Scientist: The target is the alpha-L-fucosidase C-terminal domain-containing protein from Pricia antarctica.

Target sequence: MKFHFKQGESVRYTKKKDSPSIYAVSLERPKGTMVLDHIQPTEDSQIFMLGYDQPLSYQFTEKKGLVIDITEEVLNTVGESYAYAFKIKGYERN

Starting minibinder sequence: SIIEEVAEVVKAAKEGEVDEETIEEVIEEAEEVIEEGDEDDEATIKLMALLELLKYLLEKKKG

Predicted complex (target, then binder):
């Protein structure tokens, strides 16, 4: 099942039908951290940014939501883009 | 390529140089490519991200 929803003006979510992964798309270049407050990663979740081949560090709390750490190394590796995609492998909505 | 086509339409939409019908047609074409694409392929994921930007631009044009 494919679905979309939004977080403010700059973050949109999408996924392919029947996939265990969801994608968060930032329409703005992230700086230092990325906060997603509509999804919770599963215990075995891995989070990737398109253009960087290692999982990113993240924390989840009910208070802050999903907070993804984005280092300068990651940003330099992915470079400039029209939009920035994060793959969340394993998630629960809400 | 479809990625280049979508990127060109994104640029035109930002400049107001493309109508809503054209944007909608490109969105439909891109969605077909995504559905057939390999989710592990970076090209497919890049297309998914560009498509969300194009959808955002269409919403702004309609509003």
């Amino acid at each position: 099942m494919k679905f979309h929803f939004k977080q403010g003006e700059s973050v949109r979510y999408t996924k392919k039908k029947d996939s265990p992964s969801i994608y968060a798309v930032s329409l703005e270049r992230p700086k230092g951290t990325m906060v997603l407050d509509h999804i919770q990663p599963t215990e075995d979740s891995q989070i990737f940014m398109l253009g960087y081949d290692q999982p990113l560090s993240y924390q989840f709390t009910e208070k802050k939501g999903l907070v993804i750490d984005i280092t300068e190394e990651v940003l330099n590796t992915v470079g400039e883009s029209y939009a920035y995609a994060f793959k969340i492998k394993g998630y629960e909505r809400n | 390529s479809i990625i280049e086509e979508v990127a060109e339409v994104v640029k035109a939409a930002k400049e107001g140089e493309v109508d809503e019908e054209t944007i909608e047609e490109v969105i439909e074409e891109a969605e077909e490519v995504i559905e057939e694409g390999d989710e592990d392929d970076e090209a497919t994921i890049k297309l998914m991200a560009l498509l969300e930007l194009l959808k955002y631009l269409l919403e702004k044009k309609k509003g």

Colleague: Every structure and outcome here comes from a computer prediction, with nothing measured in a lab.

Scientist: What's the verdict on the first trial, A12L in the binder?

Colleague: Neutral, by prediction. Position 12 is in helix 1, where neither alanine nor the larger leucine keeps any contact with the target. The starting sequence remains the working design.

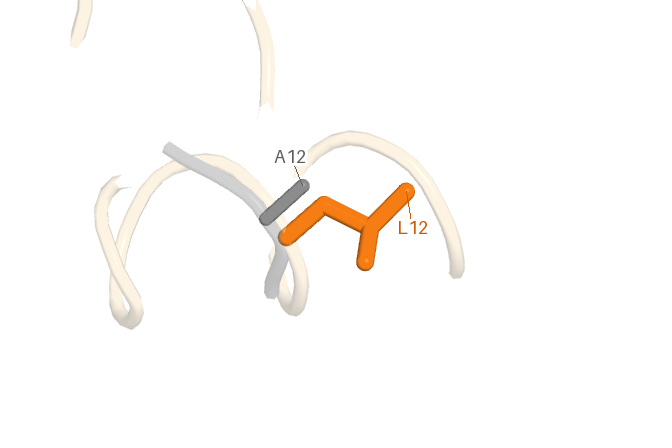
A12L has no target residue near enough to draw; close-ups show the old side chain in gray, the new one in orange and target residues in blue. In every panel, a dashed line is a polar contact in that particular model; the description keeps to bonds found in a majority of the models.

Scientist: What happens to affinity with I45S?

Colleague: Predicted affinity falls. Ile45, in binder helix 3, rests against target Tyr23 and Leu50. Serine touches both and adds a hydrogen bond to Tyr23, but that probably can't repay the loss of nonpolar surface against this patch. Isoleucine stays.

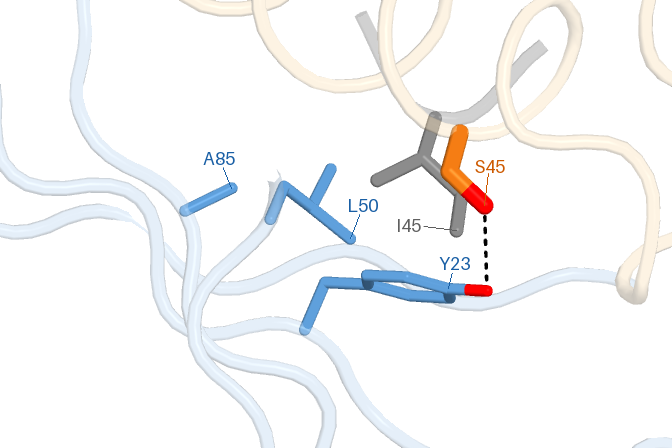
I45S with target Tyr23, Leu50 and Ala85.

Scientist: Suppose A7E goes in. What happens to binding?

Colleague: Modelled binding increases. Ala7 in binder helix 1 only grazes target Tyr82, whereas glutamate lies against it. The longer side chain likely helps by reaching this aromatic loop residue. A7E joins the working design.

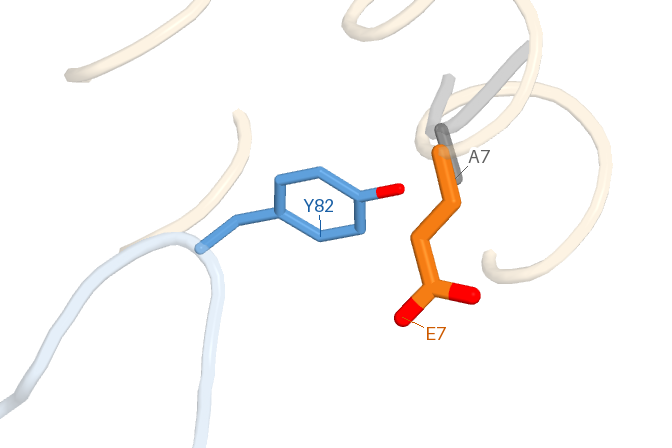
A7E beside target Tyr82.

Scientist: Verdict on E39L?

Colleague: Strongly detrimental in the prediction, so it is dropped. Glu39, in a binder loop, hydrogen-bonds to target Ser19 and Tyr23 and leans on that tyrosine. Leucine's side chain cannot hydrogen-bond and finds no lasting contact. The backbone bonds from binder Ile34 and Gly37 to target Lys16 also vanish, as does binder Asp40's salt bridge to target Lys87, suggesting that glutamate anchors the whole loop.

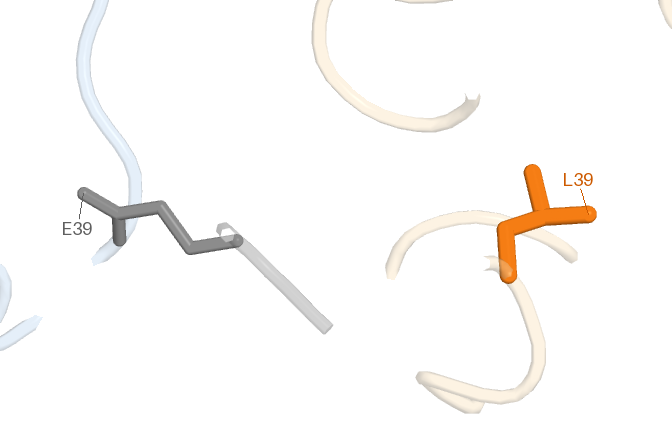
E39L, with the old binder overlaid on the new pose and no target residue near enough to draw.

Scientist: How does affinity respond to I45F?

Colleague: Computed affinity holds steady. Phenylalanine keeps isoleucine's contacts with target Tyr23 and Leu50 and also reaches Met49, Ala85, Phe86 and Lys87. New polar links form nearby, but binder Glu7 and Val10 leave target Tyr82, and binder Glu39 loses its bond to target Tyr23. Gains and losses may cancel, and the swap isn't kept.

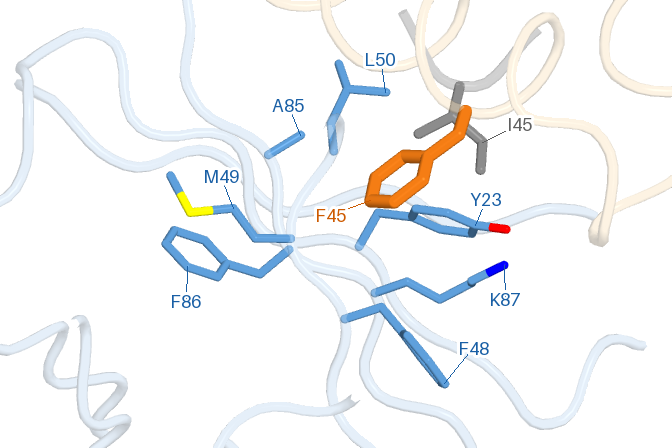
I45F among target Tyr23, Phe48, Met49, Leu50, Ala85, Phe86 and Lys87.

Scientist: If K55R is introduced, what happens to binding?

Colleague: It is predicted to stay put. Lys55 in binder helix 3 hydrogen-bonds to target His4, while arginine, also positive, only brushes target His4 and Arg12. Binder Glu52 loses its salt bridge to that Arg12 too. The contacts don't explain why this costs so little. Lysine remains.

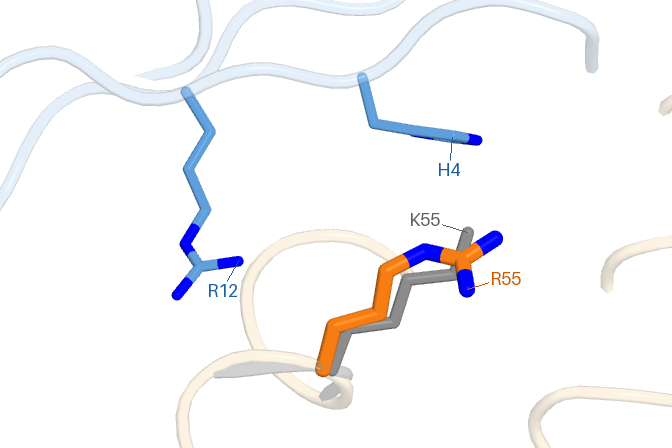
K55R near target His4 and Arg12.

Scientist: What's the call on L53N?

Colleague: Detrimental, as modelled. Leu53 in binder helix 3 sits against target Leu27 and Tyr82. Asparagine still touches Leu27 and adds a bond to Tyr82's backbone, but no longer packs against that tyrosine, where binder Lys14 also takes over from Glu7. A polar amide seems a poor substitute in this hydrophobic patch, so leucine stays.

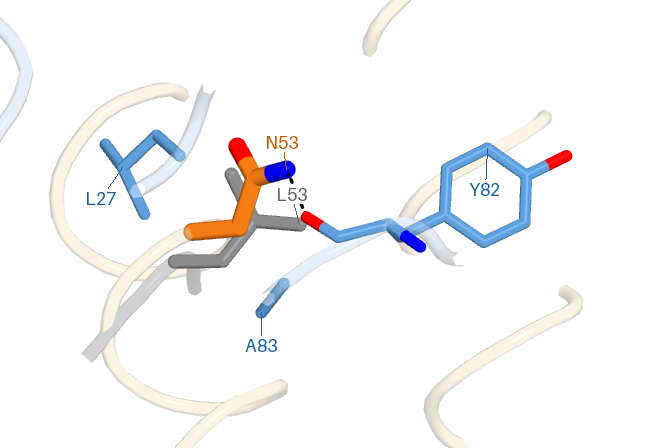
L53N with target Leu27, Tyr82 and Ala83.

Scientist: What happens to affinity with E39D and L53V together?

Colleague: It is expected to fall. The binder's shorter Asp39 keeps the bond to target Ser19 and gains a salt bridge to Lys16, but trades glutamate's grip on Tyr23 for backbone bonds with Tyr23 and Lys87. Binder Val53 touches target Tyr82 and Ala83 but misses Leu27. Either shortening could be responsible, and neither is kept.

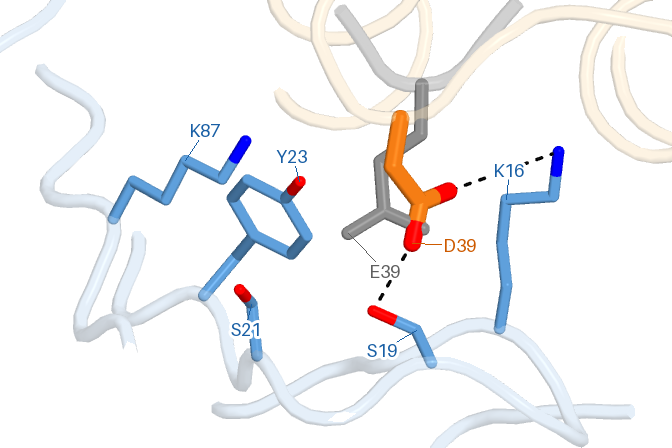
E39D with target Lys16, Ser19, Ser21, Tyr23 and Lys87.

Scientist: Say the swap is E42Q. What does binding do?

Colleague: Predicted binding stays level. Both glutamate and glutamine at this helix 3 position lie against target Leu50, so the contact apparently doesn't need the charge. The working design is unchanged.

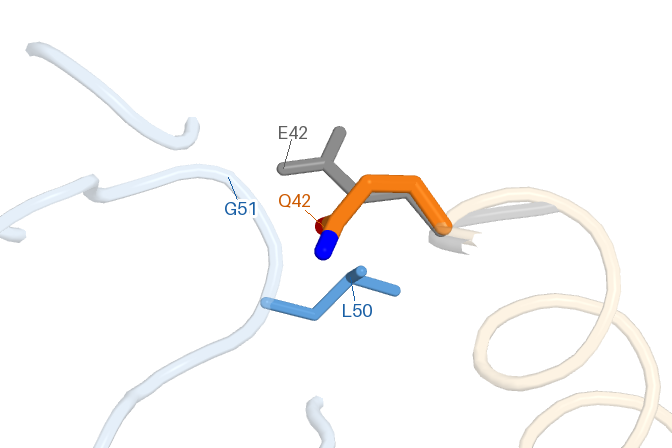
E42Q beside target Leu50 and Gly51.

Scientist: Verdict on E52Y?

Colleague: Predicted to be severely detrimental. Glu52 in binder helix 3 makes a salt bridge and a backbone bond with target Arg12, hydrogen-bonds to His4, and touches Thr14 and Val25. Tyrosine still bonds to Arg12 and reaches the target backbone from Glu9 to Val11, but the salt bridge is gone. The binder shifts, and its Glu39 lets go of target Tyr23. The bulky, uncharged ring probably can't fit the original arrangement, and glutamate stays.

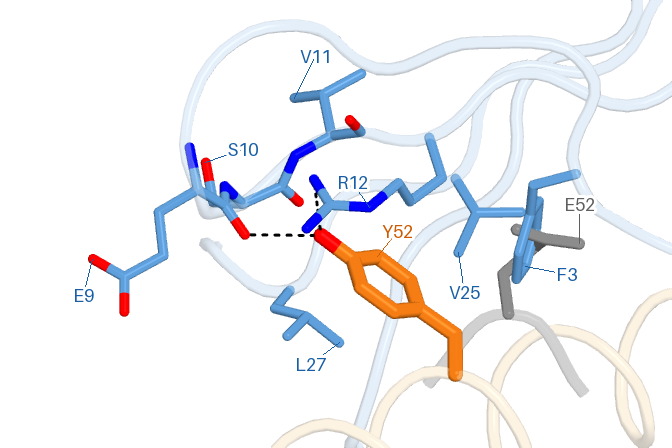
E52Y among target Phe3, Glu9, Ser10, Val11, Arg12, Val25 and Leu27.

Scientist: Where does affinity go when a trial pairs K46Q with E59P?

Colleague: Down, in the prediction. Both are in binder helix 3. Gln46 touches target Leu50 as lysine does, but Pro59 gives up glutamate's salt bridges to target Lys6 and Arg12. The bridges from binder Glu52 to target Arg12 and binder Lys60 to target Glu9 also go. Lost charge pairing and proline's tendency to disrupt helices are plausible causes, though neither swap is tested alone. Both are dropped.

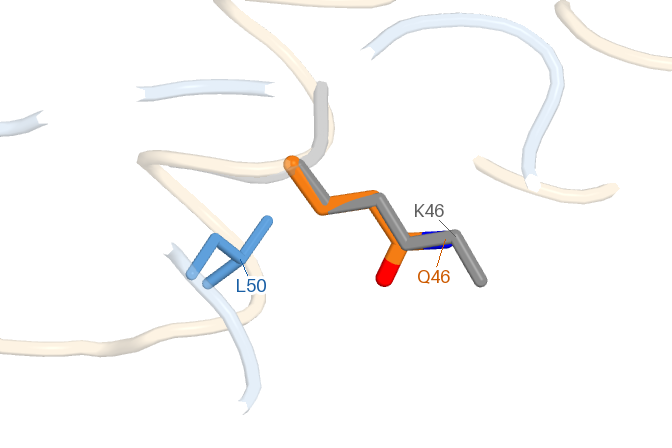
K46Q beside target Leu50.

Scientist: Suppose M48A is made. What happens to binding?

Colleague: Modelled binding hardly moves. Met48 in binder helix 3 lies across target Lys15, Lys16 and Tyr23, while the small alanine touches only target Met1. Methionine's packing therefore looks dispensable, but the swap isn't carried forward.

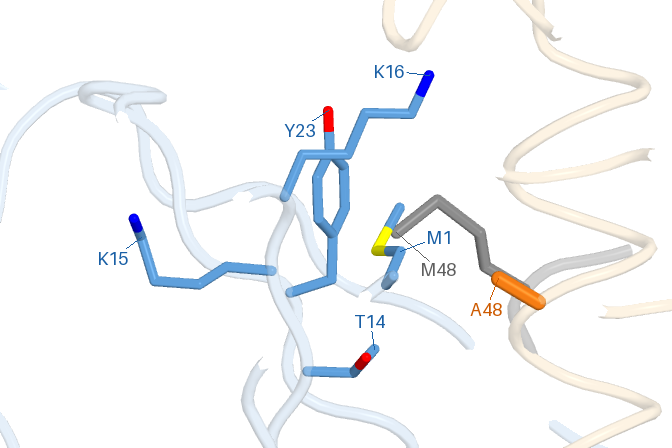
M48A with target Met1, Thr14, Lys15, Lys16 and Tyr23.

Scientist: And the verdict on I45V?

Colleague: Beneficial, by prediction. Valine is a carbon smaller than isoleucine and meets the same target residues, Tyr23 and Leu50. It may fit more comfortably while staying nonpolar, but the contacts alone don't explain the gain. I45V joins A7E in the working design.

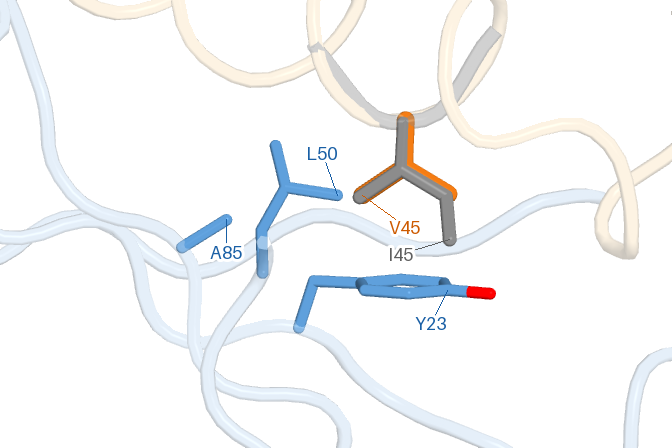
I45V with target Tyr23, Leu50 and Ala85.

Scientist: What does E35D do to affinity?

Colleague: Computed affinity is about the same. This residue in binder helix 2 has a backbone hydrogen bond with target Lys16 either way, so side-chain length likely matters little. Glutamate remains.

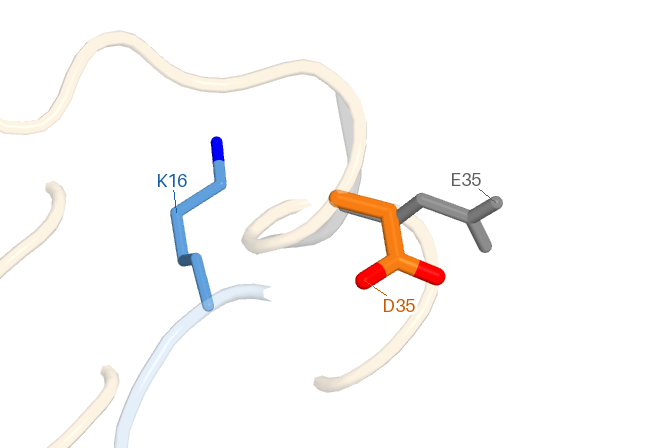
E35D beside target Lys16.

Scientist: Suppose the binder takes M48Y. What happens to binding?

Colleague: Predicted binding drops sharply. Where methionine lies across target Lys15, Lys16 and Tyr23, tyrosine meets target His4, Thr14 and Val25 instead. The binder settles in a different position, and its Ile34 and Gly37 lose their backbone bonds to target Lys16. Since alanine is tolerated here, the trouble is more likely the rigid, bulky ring than the loss of methionine's contacts. The working design keeps methionine.

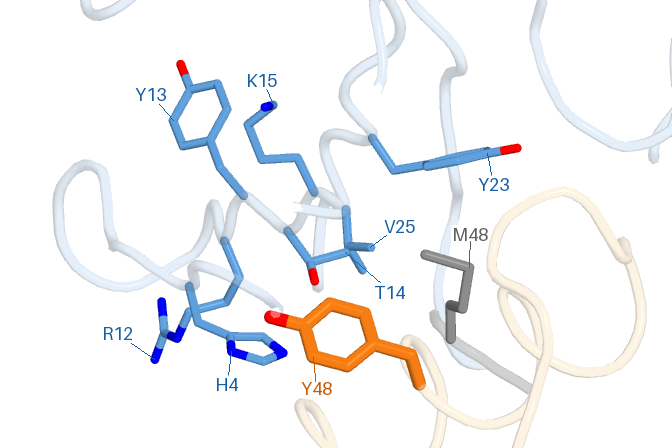
M48Y among target His4, Arg12, Tyr13, Thr14, Lys15, Tyr23 and Val25.

Scientist: What's the verdict on D38S and G63Q together?

Colleague: Beneficial, as modelled. Asp38, in a binder loop, has no lasting target contact, and serine merely skims target Lys16. Position 63, at the binder's end, stays unengaged as glycine or glutamine. Binder Asp40 even loses its salt bridge to target Lys87. The contacts don't account for the gain, and neither swap can be credited alone. Both enter the working design.

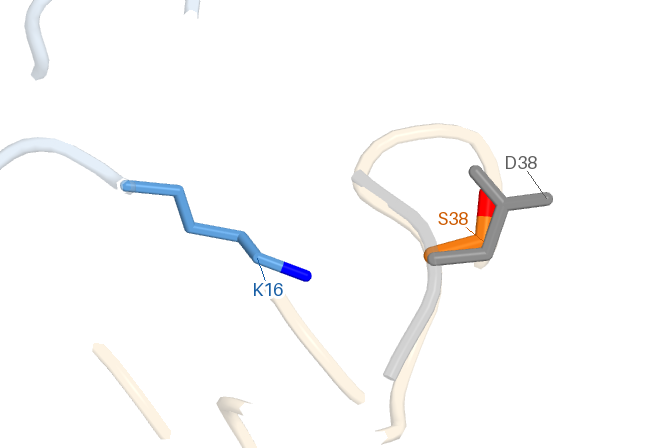
D38S beside target Lys16.

Scientist: What happens to affinity with E52P?

Colleague: Computed affinity falls. Proline still rests against target Arg12 and Val25, but lacks glutamate's salt bridge and backbone bond to Arg12 and its contact with Thr14. Elsewhere in helix 3, binder Glu42, Ala49 and Leu50 come away from target Leu50, Val25 and Tyr82, respectively. That suggests proline distorts the helix as well as removing the charge. Glutamate stays.

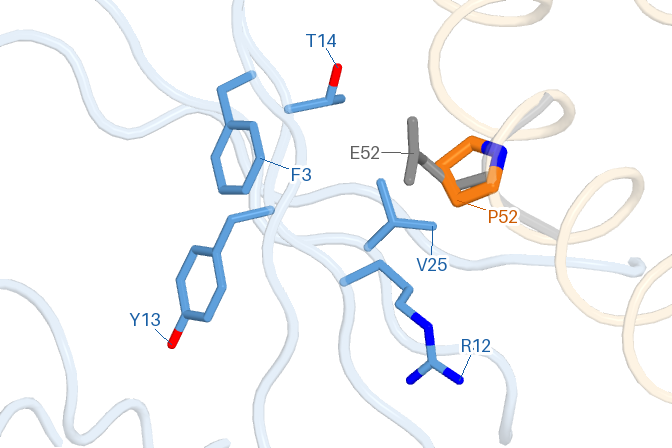
E52P with target Phe3, Arg12, Tyr13, Thr14 and Val25.

Scientist: If A49V and K55Y go in together, what happens to binding?

Colleague: It is predicted to decrease. Both sit in binder helix 3. Valine keeps alanine's contact with target Val25 and adds Ala85, and tyrosine leans on target His4 where lysine only brushes Arg12. But binder Ile34, Glu42 and Leu53 stop packing against target Lys16, Leu50 and Leu27, respectively. The added bulk may nudge the binder out of its fit, though this trial can't say which swap is responsible. Neither is kept.

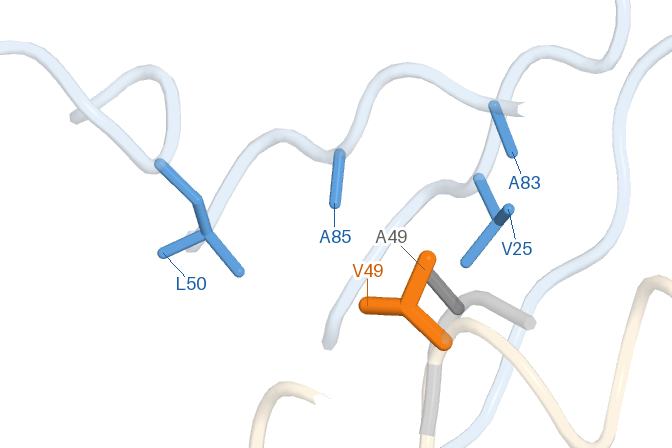
A49V with target Val25, Leu50, Ala83 and Ala85.

Scientist: Which design comes out best overall?

Colleague: The working design carrying A7E, D38S, I45V and G63Q. It is predicted to bind far better than the starting sequence, and its interface is modelled with confidence.

Final sequence: SIIEEVEEVVKAAKEGEVDEETIEEVIEEAEEVIEEGSEDDEATVKLMALLELLKYLLEKKKQ

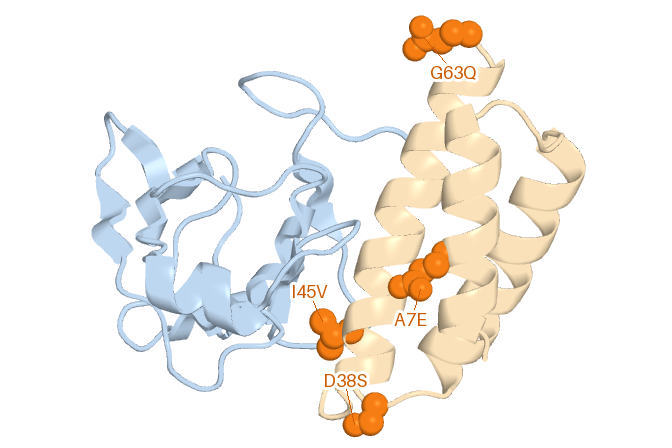
The whole final complex, with the target in pale blue, the binder in pale orange and the side chains that differ from the start as orange spheres.

Scientist: So what does this target want from a binder?

Colleague: The predictions favor two glutamate anchors. Binder Glu39 hydrogen-bonds to target Ser19 and Tyr23 and seems to steady the nearby backbone against target Lys16. Binder Glu52 pairs with target Arg12, joined by binder Glu59 farther along helix 3.

Around those anchors, they favor nonpolar side chains of modest size: valine at binder position 45 against target Tyr23 and Leu50, and leucine at 53 against target Leu27 and Tyr82. Binder position 7 does better with a side chain long enough to reach that Tyr82, as glutamate does. Binder Ser38 and Gln63 are favored as a pair, for reasons the contacts leave open, while positions 12, 35, 42 and 55 tolerate the single swaps tried there.

The predictions argue against leucine at 39, small polar side chains at 45 or 53, and proline in helix 3. They also warn against tyrosine at 48 or 52, which makes new contacts but shifts the binder and sharply lowers its expected affinity.